# Swapping side chains on a minibinder for acetoacetyl-CoA synthetase

The target is acetoacetyl-CoA synthetase from Entelegynae.

Target sequence: MLKQYGDTLSPDDIYIAIDHIKELKDYICVCQDSVCDDPRNILFVQLKKGCAFTPEVKEEIKKSIQQELSAISVPEVIMEVPGIPRNINNKRMESLVKKIVMTNAIPEVTNIRNPDCLKYFCDIPEIVNYK

Starting binder: GEEEEEEELLRAMRQKLLRLYRQGRRRRSRQYKRLYMELRDAEQFGDREERQRVIRENRRFLAQQ

Predicted complex (target, then binder):
Amino acid sequence: MLKQYGDTLSPDDIYIAIDHIKELKDYICVCQDSVCDDPRNILFVQLKKGCAFTPEVKEEIKKSIQQELSAISVPEVIMEVPGIPRNINNKRMESLVKKIVMTNAIPEVTNIRNPDCLKYFCDIPEIVNYK
Amino acid sequence: GEEEEEEELLRAMRQKLLRLYRQGRRRRSRQYKRLYMELRDAEQFGDREERQRVIRENRRFLAQQ
Repeated sequence: MLKQYGDTLSPDDIYIAIDHIKELKDYICVCQDSVCDDPRNILFVQLKKGCAFTPEVKEEIKKSIQQELSAISVPEVIMEVPGIPRNINNKRMESLVKKIVMTNAIPEVTNIRNPDCLKYFCDIPEIVNYK
Repeated sequence: GEEEEEEELLRAMRQKLLRLYRQGRRRRSRQYKRLYMELRDAEQFGDREERQRVIRENRRFLAQQ
């Protein structure tokens, strides 16, 4: 579940809004809860081979979400990762990524296709320092 | 060939779901967007067996929409 600003906002709403962007291979969106600050949505994107996460790509992501949904639906953090965790049924593992974001630790996990990508969600200063 | 025709059908099914989702007024909006992402992931990451499965399981439903 993502941060709400009225009507329910789901990860799939974000994914459908950005699916047309050719530079993106995959993506996952989670909500980072906080004790001291407001909860915020984090969008992680994986780029296609040969593509870079440029300011232009980041702006296209923001504009696409703003146009399809609303300005307030734009994730406050948008960052690149080398891979997106998917289970053996090829489903995004949002709950796993959220747990890593919240604890900065990788739990024991089974039925994951690409476990080596989990380390890339740890030790991210912008995420770890958001208390 | 047959595999390319399957991919084209899957893409067409996905585009129909996008139109249905954007209409925004149907009780099935959550179902449409979940299915859209399932078909999109099968198209991009799935093997042939997975693409055939999602086509088989959803073709009748989408035809009735």

Every structure and outcome here is a computed prediction, not a laboratory measurement.

## K33R, R40I and Q44R

Are these swaps predicted to be favourable or unfavourable for binding?

Result: Unfavourable. In the starting binder's second helix, Lys33 pairs with target Asp13, Arg40 pairs with Asp19, and Gln44 hydrogen-bonds to the Lys25 backbone. Isoleucine cannot form a salt bridge, but the candidate's placement is too uncertain to blame one swap.

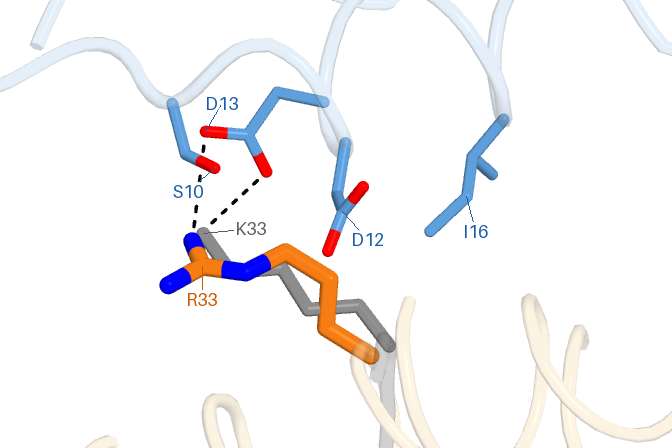
K33R near target Ser10, Asp12, Asp13 and Ile16, with the old side chain gray, the new orange and target residues blue. Throughout, dashed lines are the polar contacts of just the one model drawn; the text counts only contacts that most of the models share.

## R14Y, Y36R and Q44Y

Would this set be a predicted gain or loss for binding?

Result: A large loss. Binder Arg14, in the first helix, and Tyr36, in the second, both engage target Asp19, and Tyr36 also lies against Ile16. Replacing them along with Gln44 may dismantle that patch, though no reliable pose emerges to confirm it.

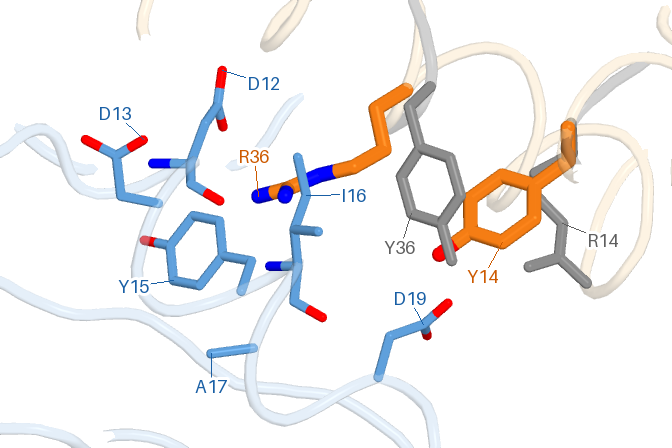
Y36R and R14Y, overlaid on the earlier pose, near target Ile16 and Asp19.

## R14I, Y21K and Y36V

Does this trio improve modelled binding, or is it a liability?

Result: It's a serious liability. Isoleucine and valine cannot make the polar bonds to target Asp19, and lysine replaces a first-helix ring that rests on target Ile16 and bonds to Asp13. These are only plausible causes, since the docking is uncertain.

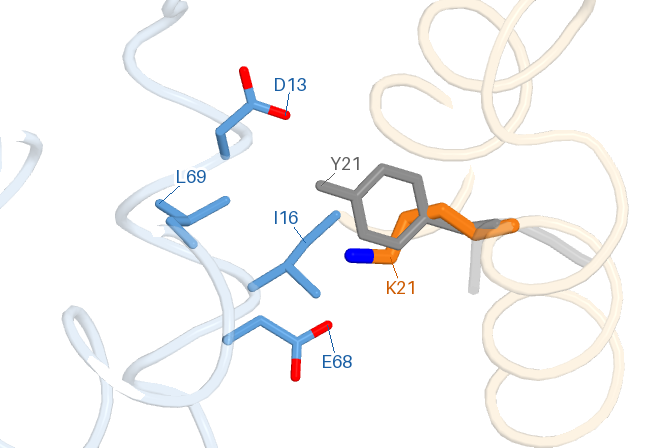
Y21K, overlaid on the earlier pose, near target Asp13, Ile16, Glu68 and Leu69.

## R40K

Is this swap alone expected to be favourable or unfavourable?

Result: Unfavourable. Binder Arg40 lies against target Asp19 and forms a salt bridge with it. Lysine keeps the charge, yet the binder no longer docks convincingly. In this design, arginine's longer reach and broader head may matter.

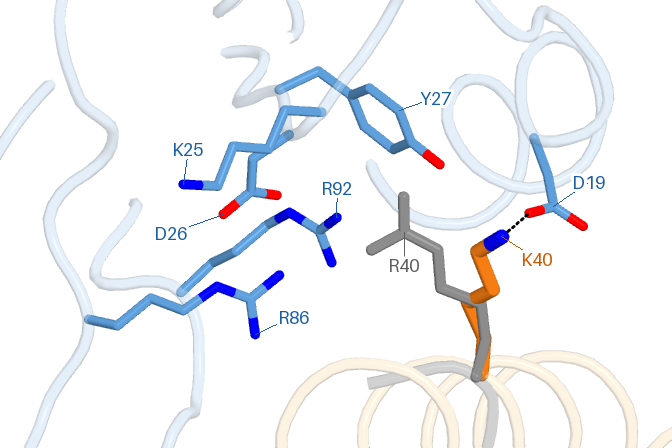
R40K near target Asp19, Lys25 and Asp26.

## R22K, Y36F and R40N

Would these swaps be a gain or a loss in predicted binding?

Result: A large loss, with no trustworthy pose. Lysine alters the first helix's bridge to target Glu68, while phenylalanine and asparagine remove a hydroxyl and a charge that hold Asp19. Their separate effects are unknown.

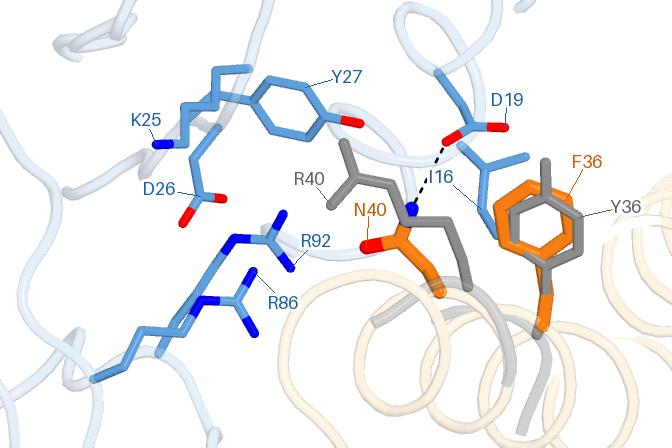
Y36F and R40N near target Ile16 and Asp19.

## K33R, R34I and M37Y

Do these second-helix swaps improve computed binding, or are they a liability?

Result: A serious liability. Binder Arg34 only grazes the target, but Lys33 bonds to Ser10 and Asp13, and flexible Met37 nestles against Asp12, Tyr15 and Ile16. Bulkier residues may not fit here, though the binder's position is left unresolved.

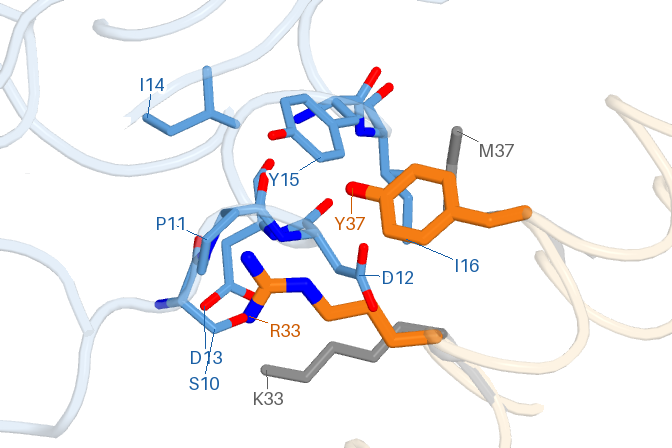
K33R and M37Y, overlaid on the earlier pose, near target Ser10, Asp12, Asp13, Tyr15 and Ile16.

## Y36F, D41E and Q44M

Is this combination predicted to be favourable or unfavourable?

Result: Neither; it looks neutral. Binder Phe36 still lies against target Ile16 and Asp19, without the hydrogen bond. The longer Glu41 trades Arg86 and Arg92 for Lys91, and Met44 rests on Asp26. The changes may offset one another. The starting binder remains the best design so far.

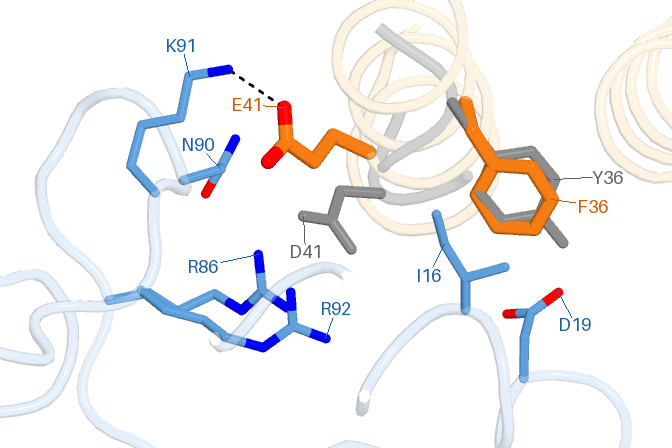
D41E and Y36F near target Ile16, Asp19, Arg86, Lys91 and Arg92.

## F45A

Would this swap be a gain or a loss for modelled binding?

Result: A large gain, and it is kept. Binder Phe45, in the second helix, lies against target Lys25, Asp26 and Arg86, whereas alanine touches Asn90. The binder shifts, and its Arg14 exchanges the Asp19 bridge for hydrogen bonds to His20 and the backbone of Ile16 and Ala17. The ring may have been blocking a better fit.

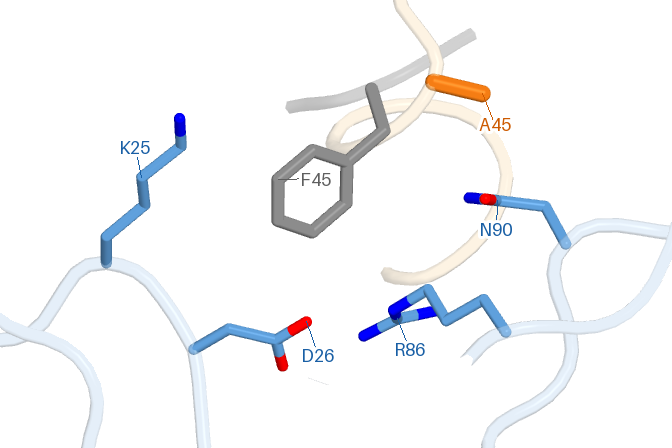
F45A near target Lys25, Asp26, Arg86 and Asn90.

## R40K, Q44F and Q52R

Does this set improve predicted binding, or is it a liability?

Result: It improves binding in the model, and all three swaps carry forward. Binder Phe44 gives up glutamine's hydrogen bond to target Asn90 but spans Asp26 and Arg86. Lys40 only brushes Asp19, while binder Arg14 regains its bridge there. Position 52, in the third helix, has no lasting contact. So R40K, unfavourable earlier, is tolerated in this company, though no swap can take sole credit.

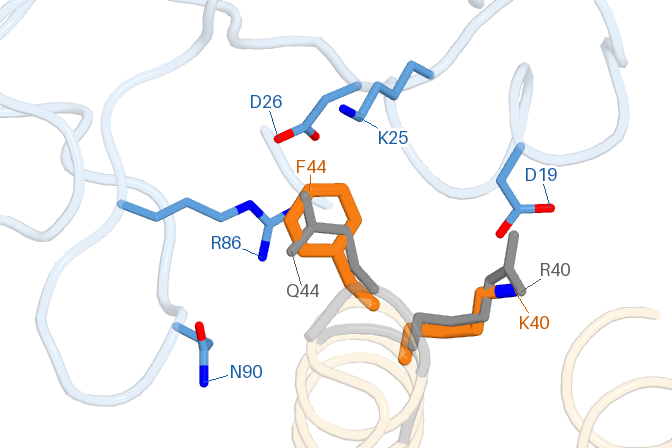
Q44F and R40K near target Asp19, Asp26, Arg86 and Asn90.

## F44R

Is arginine here expected to be favourable or unfavourable?

Result: Unfavourable compared with the best design so far. Binder Arg44 forms salt bridges with target Asp19 and Asp26 and hydrogen-bonds to Tyr27, but it sits close to the positive Arg86 and Arg92. Binder Arg14 also loses its Asp19 bridge. Repulsion and competition probably outweigh the new bonds.

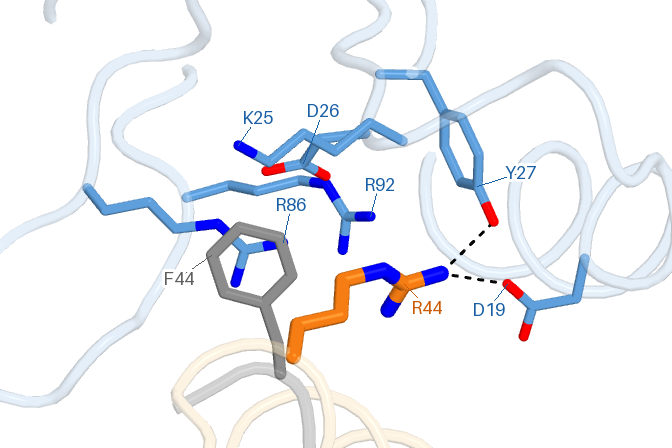
F44R near target Asp19, Asp26, Tyr27, Arg86 and Arg92.

## L17I, Y21L and V54I

Would these swaps be a predicted gain or loss?

Result: A gain, and all three are kept. In the binder's first helix, Ile17 preserves the contact with target Ile16. Leu21 loses tyrosine's hydrogen bond and its Ile16 contact but stays against Asp13 and Leu69. Third-helix Ile54 has no persistent contact. Binder Arg22, Arg26 and Tyr36 settle against Glu68, Thr8 and Asp19 respectively, suggesting a snugger fit overall.

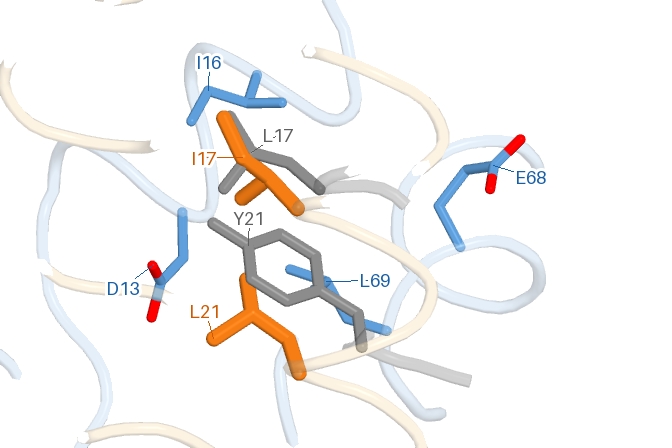
Y21L and L17I near target Asp13, Ile16, Glu68 and Leu69.

## L18Y

Does tyrosine improve computed binding, or is it a liability?

Result: It's a serious liability. Binder Leu18, in the first helix, sits against target Ile16 and Glu68. Tyrosine keeps those contacts and adds a hydrogen bond to the Ala17 backbone. However, binder Leu21 lifts off Asp13 and Leu69, and the Asp19 bridge passes from Arg14 to Lys40. The larger ring probably displaces its neighbours.

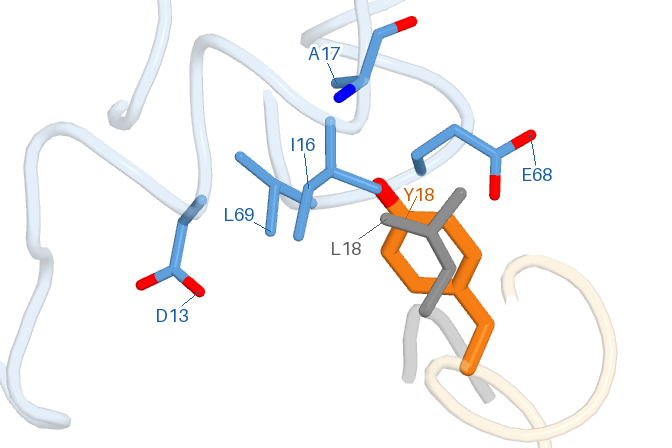
L18Y near target Ile16, Ala17, Glu68 and Leu69.

## R26Y, Y36R and A45V

Are these swaps favourable or unfavourable for predicted binding?

Result: Strongly unfavourable. Binder Arg26, in the second helix, bonds to the target's Thr8 backbone and pairs with Asp13. The candidate removes that charge, replaces the ring on Ile16 and enlarges the residue beside Asn90. No dependable pose shows which matters most.

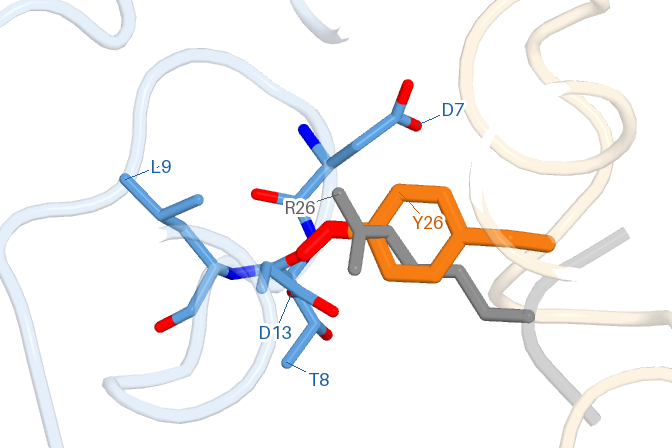
R26Y near target Asp7, Thr8, Leu9 and Asp13.

## E38D, K40Y and F44Y

Would this trio be a gain or a loss for expected binding?

Result: A large loss. In the second helix, binder Glu38 only skims target Lys91, Lys40 rests on Asp19, and Phe44 covers Asp26 and Arg86. Tyrosines might crowd this stretch, but the complex is too uncertain for contacts to explain the result.

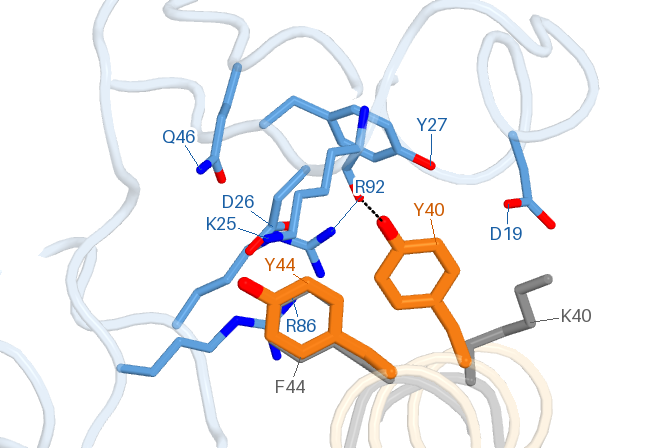
K40Y and F44Y near target Asp19, Asp26 and Arg86.

## R26S, D41Y and A45H

Does this combination improve modelled binding, or is it a liability?

Result: It's a serious liability, with no convincing placement. Binder Asp41 pairs with target Arg86, Lys91 and Arg92, which neutral tyrosine cannot do. Serine likewise gives up the bridge to Asp13, and histidine returns a ring to position 45. Any of these could contribute.

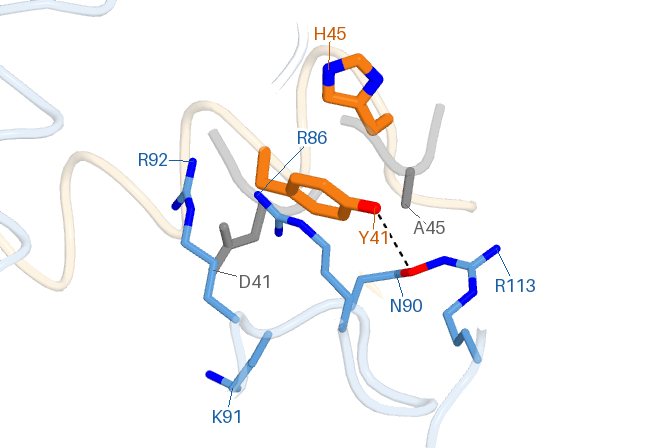
D41Y and A45H near target Arg86, Asn90, Lys91 and Arg92.

## R28E, F44H and R52Q

Is this set predicted to be favourable or unfavourable?

Result: Neither; it looks neutral and is not kept. Binder His44 covers target Asp26 and Arg86 as phenylalanine does, adding a hydrogen bond to Asp26. Positions 28 and 52 make no sustained contact before or after. Either ring seems to serve at position 44.

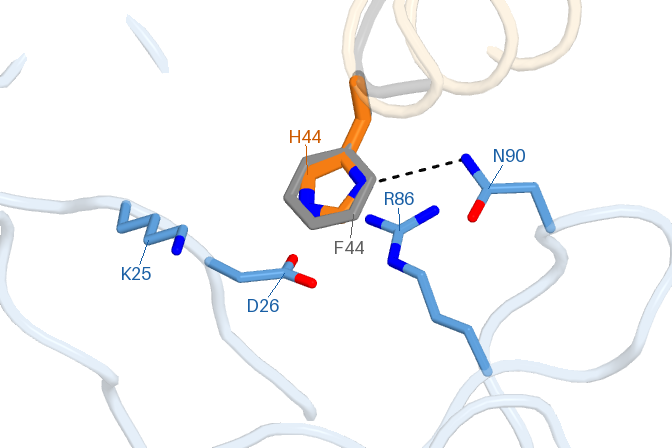
F44H near target Lys25, Asp26, Arg86 and Asn90.

## L18V

Would valine be a gain or a loss in computed binding?

Result: A large loss. It is hydrophobic like leucine but apparently too short to reach target Ile16 and Glu68. Binder Ile17 also leaves Ile16, and Arg14 loses its hydrogen bonds to Ala17 and His20.

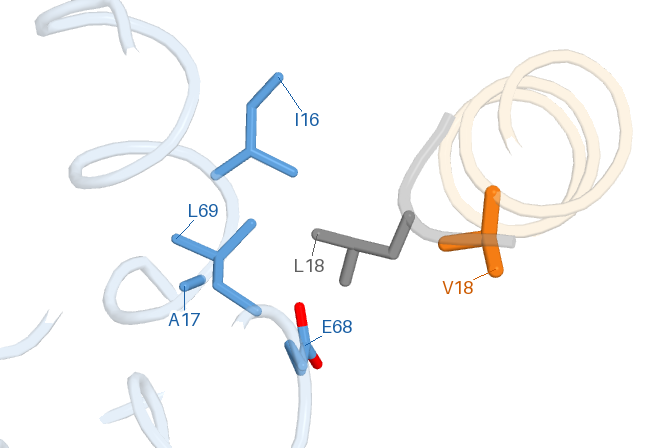
L18V near target Ile16, Ala17, Glu68 and Leu69.

## L18N

Does asparagine improve predicted binding, or is it a liability?

Result: It's a serious liability. Binder Asn18 hydrogen-bonds to target Glu68 but gives up leucine's packing, and Arg14 loses its hydrogen bonds to Ile16, Ala17 and His20. With tyrosine and valine also faring badly, this spot seems to need both leucine's shape and its nonpolar surface.

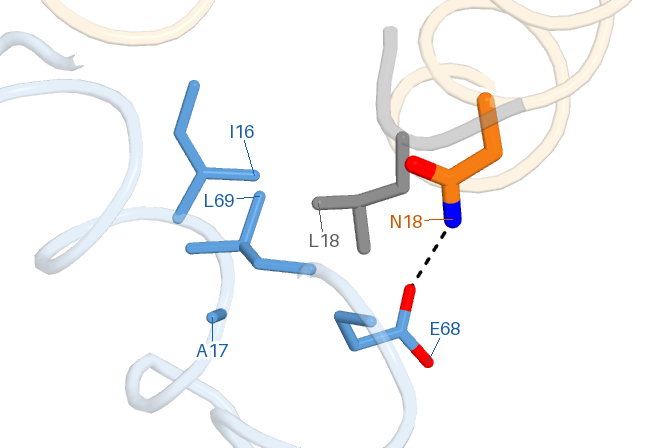
L18N near target Ile16, Ala17, Glu68 and Leu69.

## What the target wants from a binder

The best design overall carries L17I, Y21L, R40K, Q44F, F45A, Q52R and V54I. It is predicted to bind far better than the start, with a confidently modelled interface.

Final binder: GEEEEEEELLRAMRQKILRLLRQGRRRRSRQYKRLYMELKDAEFAGDREERRRIIRENRRFLAQQ

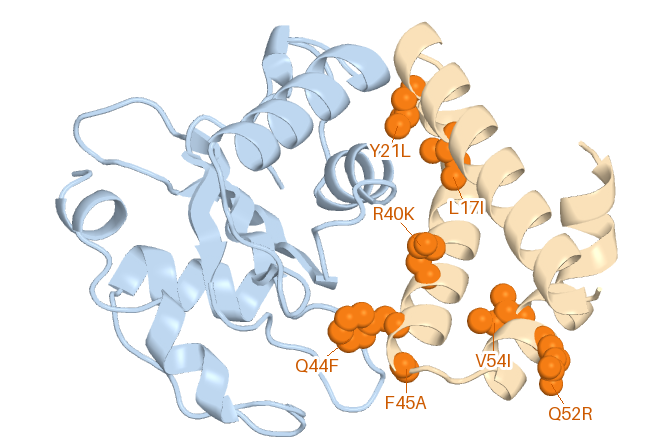
The final complex, with the target pale blue, the binder pale orange and side chains that differ from the start as orange spheres.

The predictions favour hydrophobic cover for the target helix around Ile16, supplied by binder Ile17, Leu18, Tyr36 and Met37, with Leu21 against Leu69. Leu18 has the clearest support, since larger, smaller and polar replacements each fare much worse alone.

Around this core, they favour complementary charges. Binder Arg14 pairs with target Asp19, Arg22 with Glu68, and Arg26 and Lys33 with Asp13, while Asp41 faces Arg86, Lys91 and Arg92. These positions were changed only in combinations, so their individual worth is less certain. Position 40 holds a basic residue beside Asp19, and whether lysine will do depends on its surroundings.

Near target Asp26, Arg86 and Asn90, the predictions favour phenylalanine or histidine at binder position 44 and a small alanine at 45. They argue against arginine at 44, a bulky ring at 45, and any extra polar bond that comes at the cost of the surrounding fit.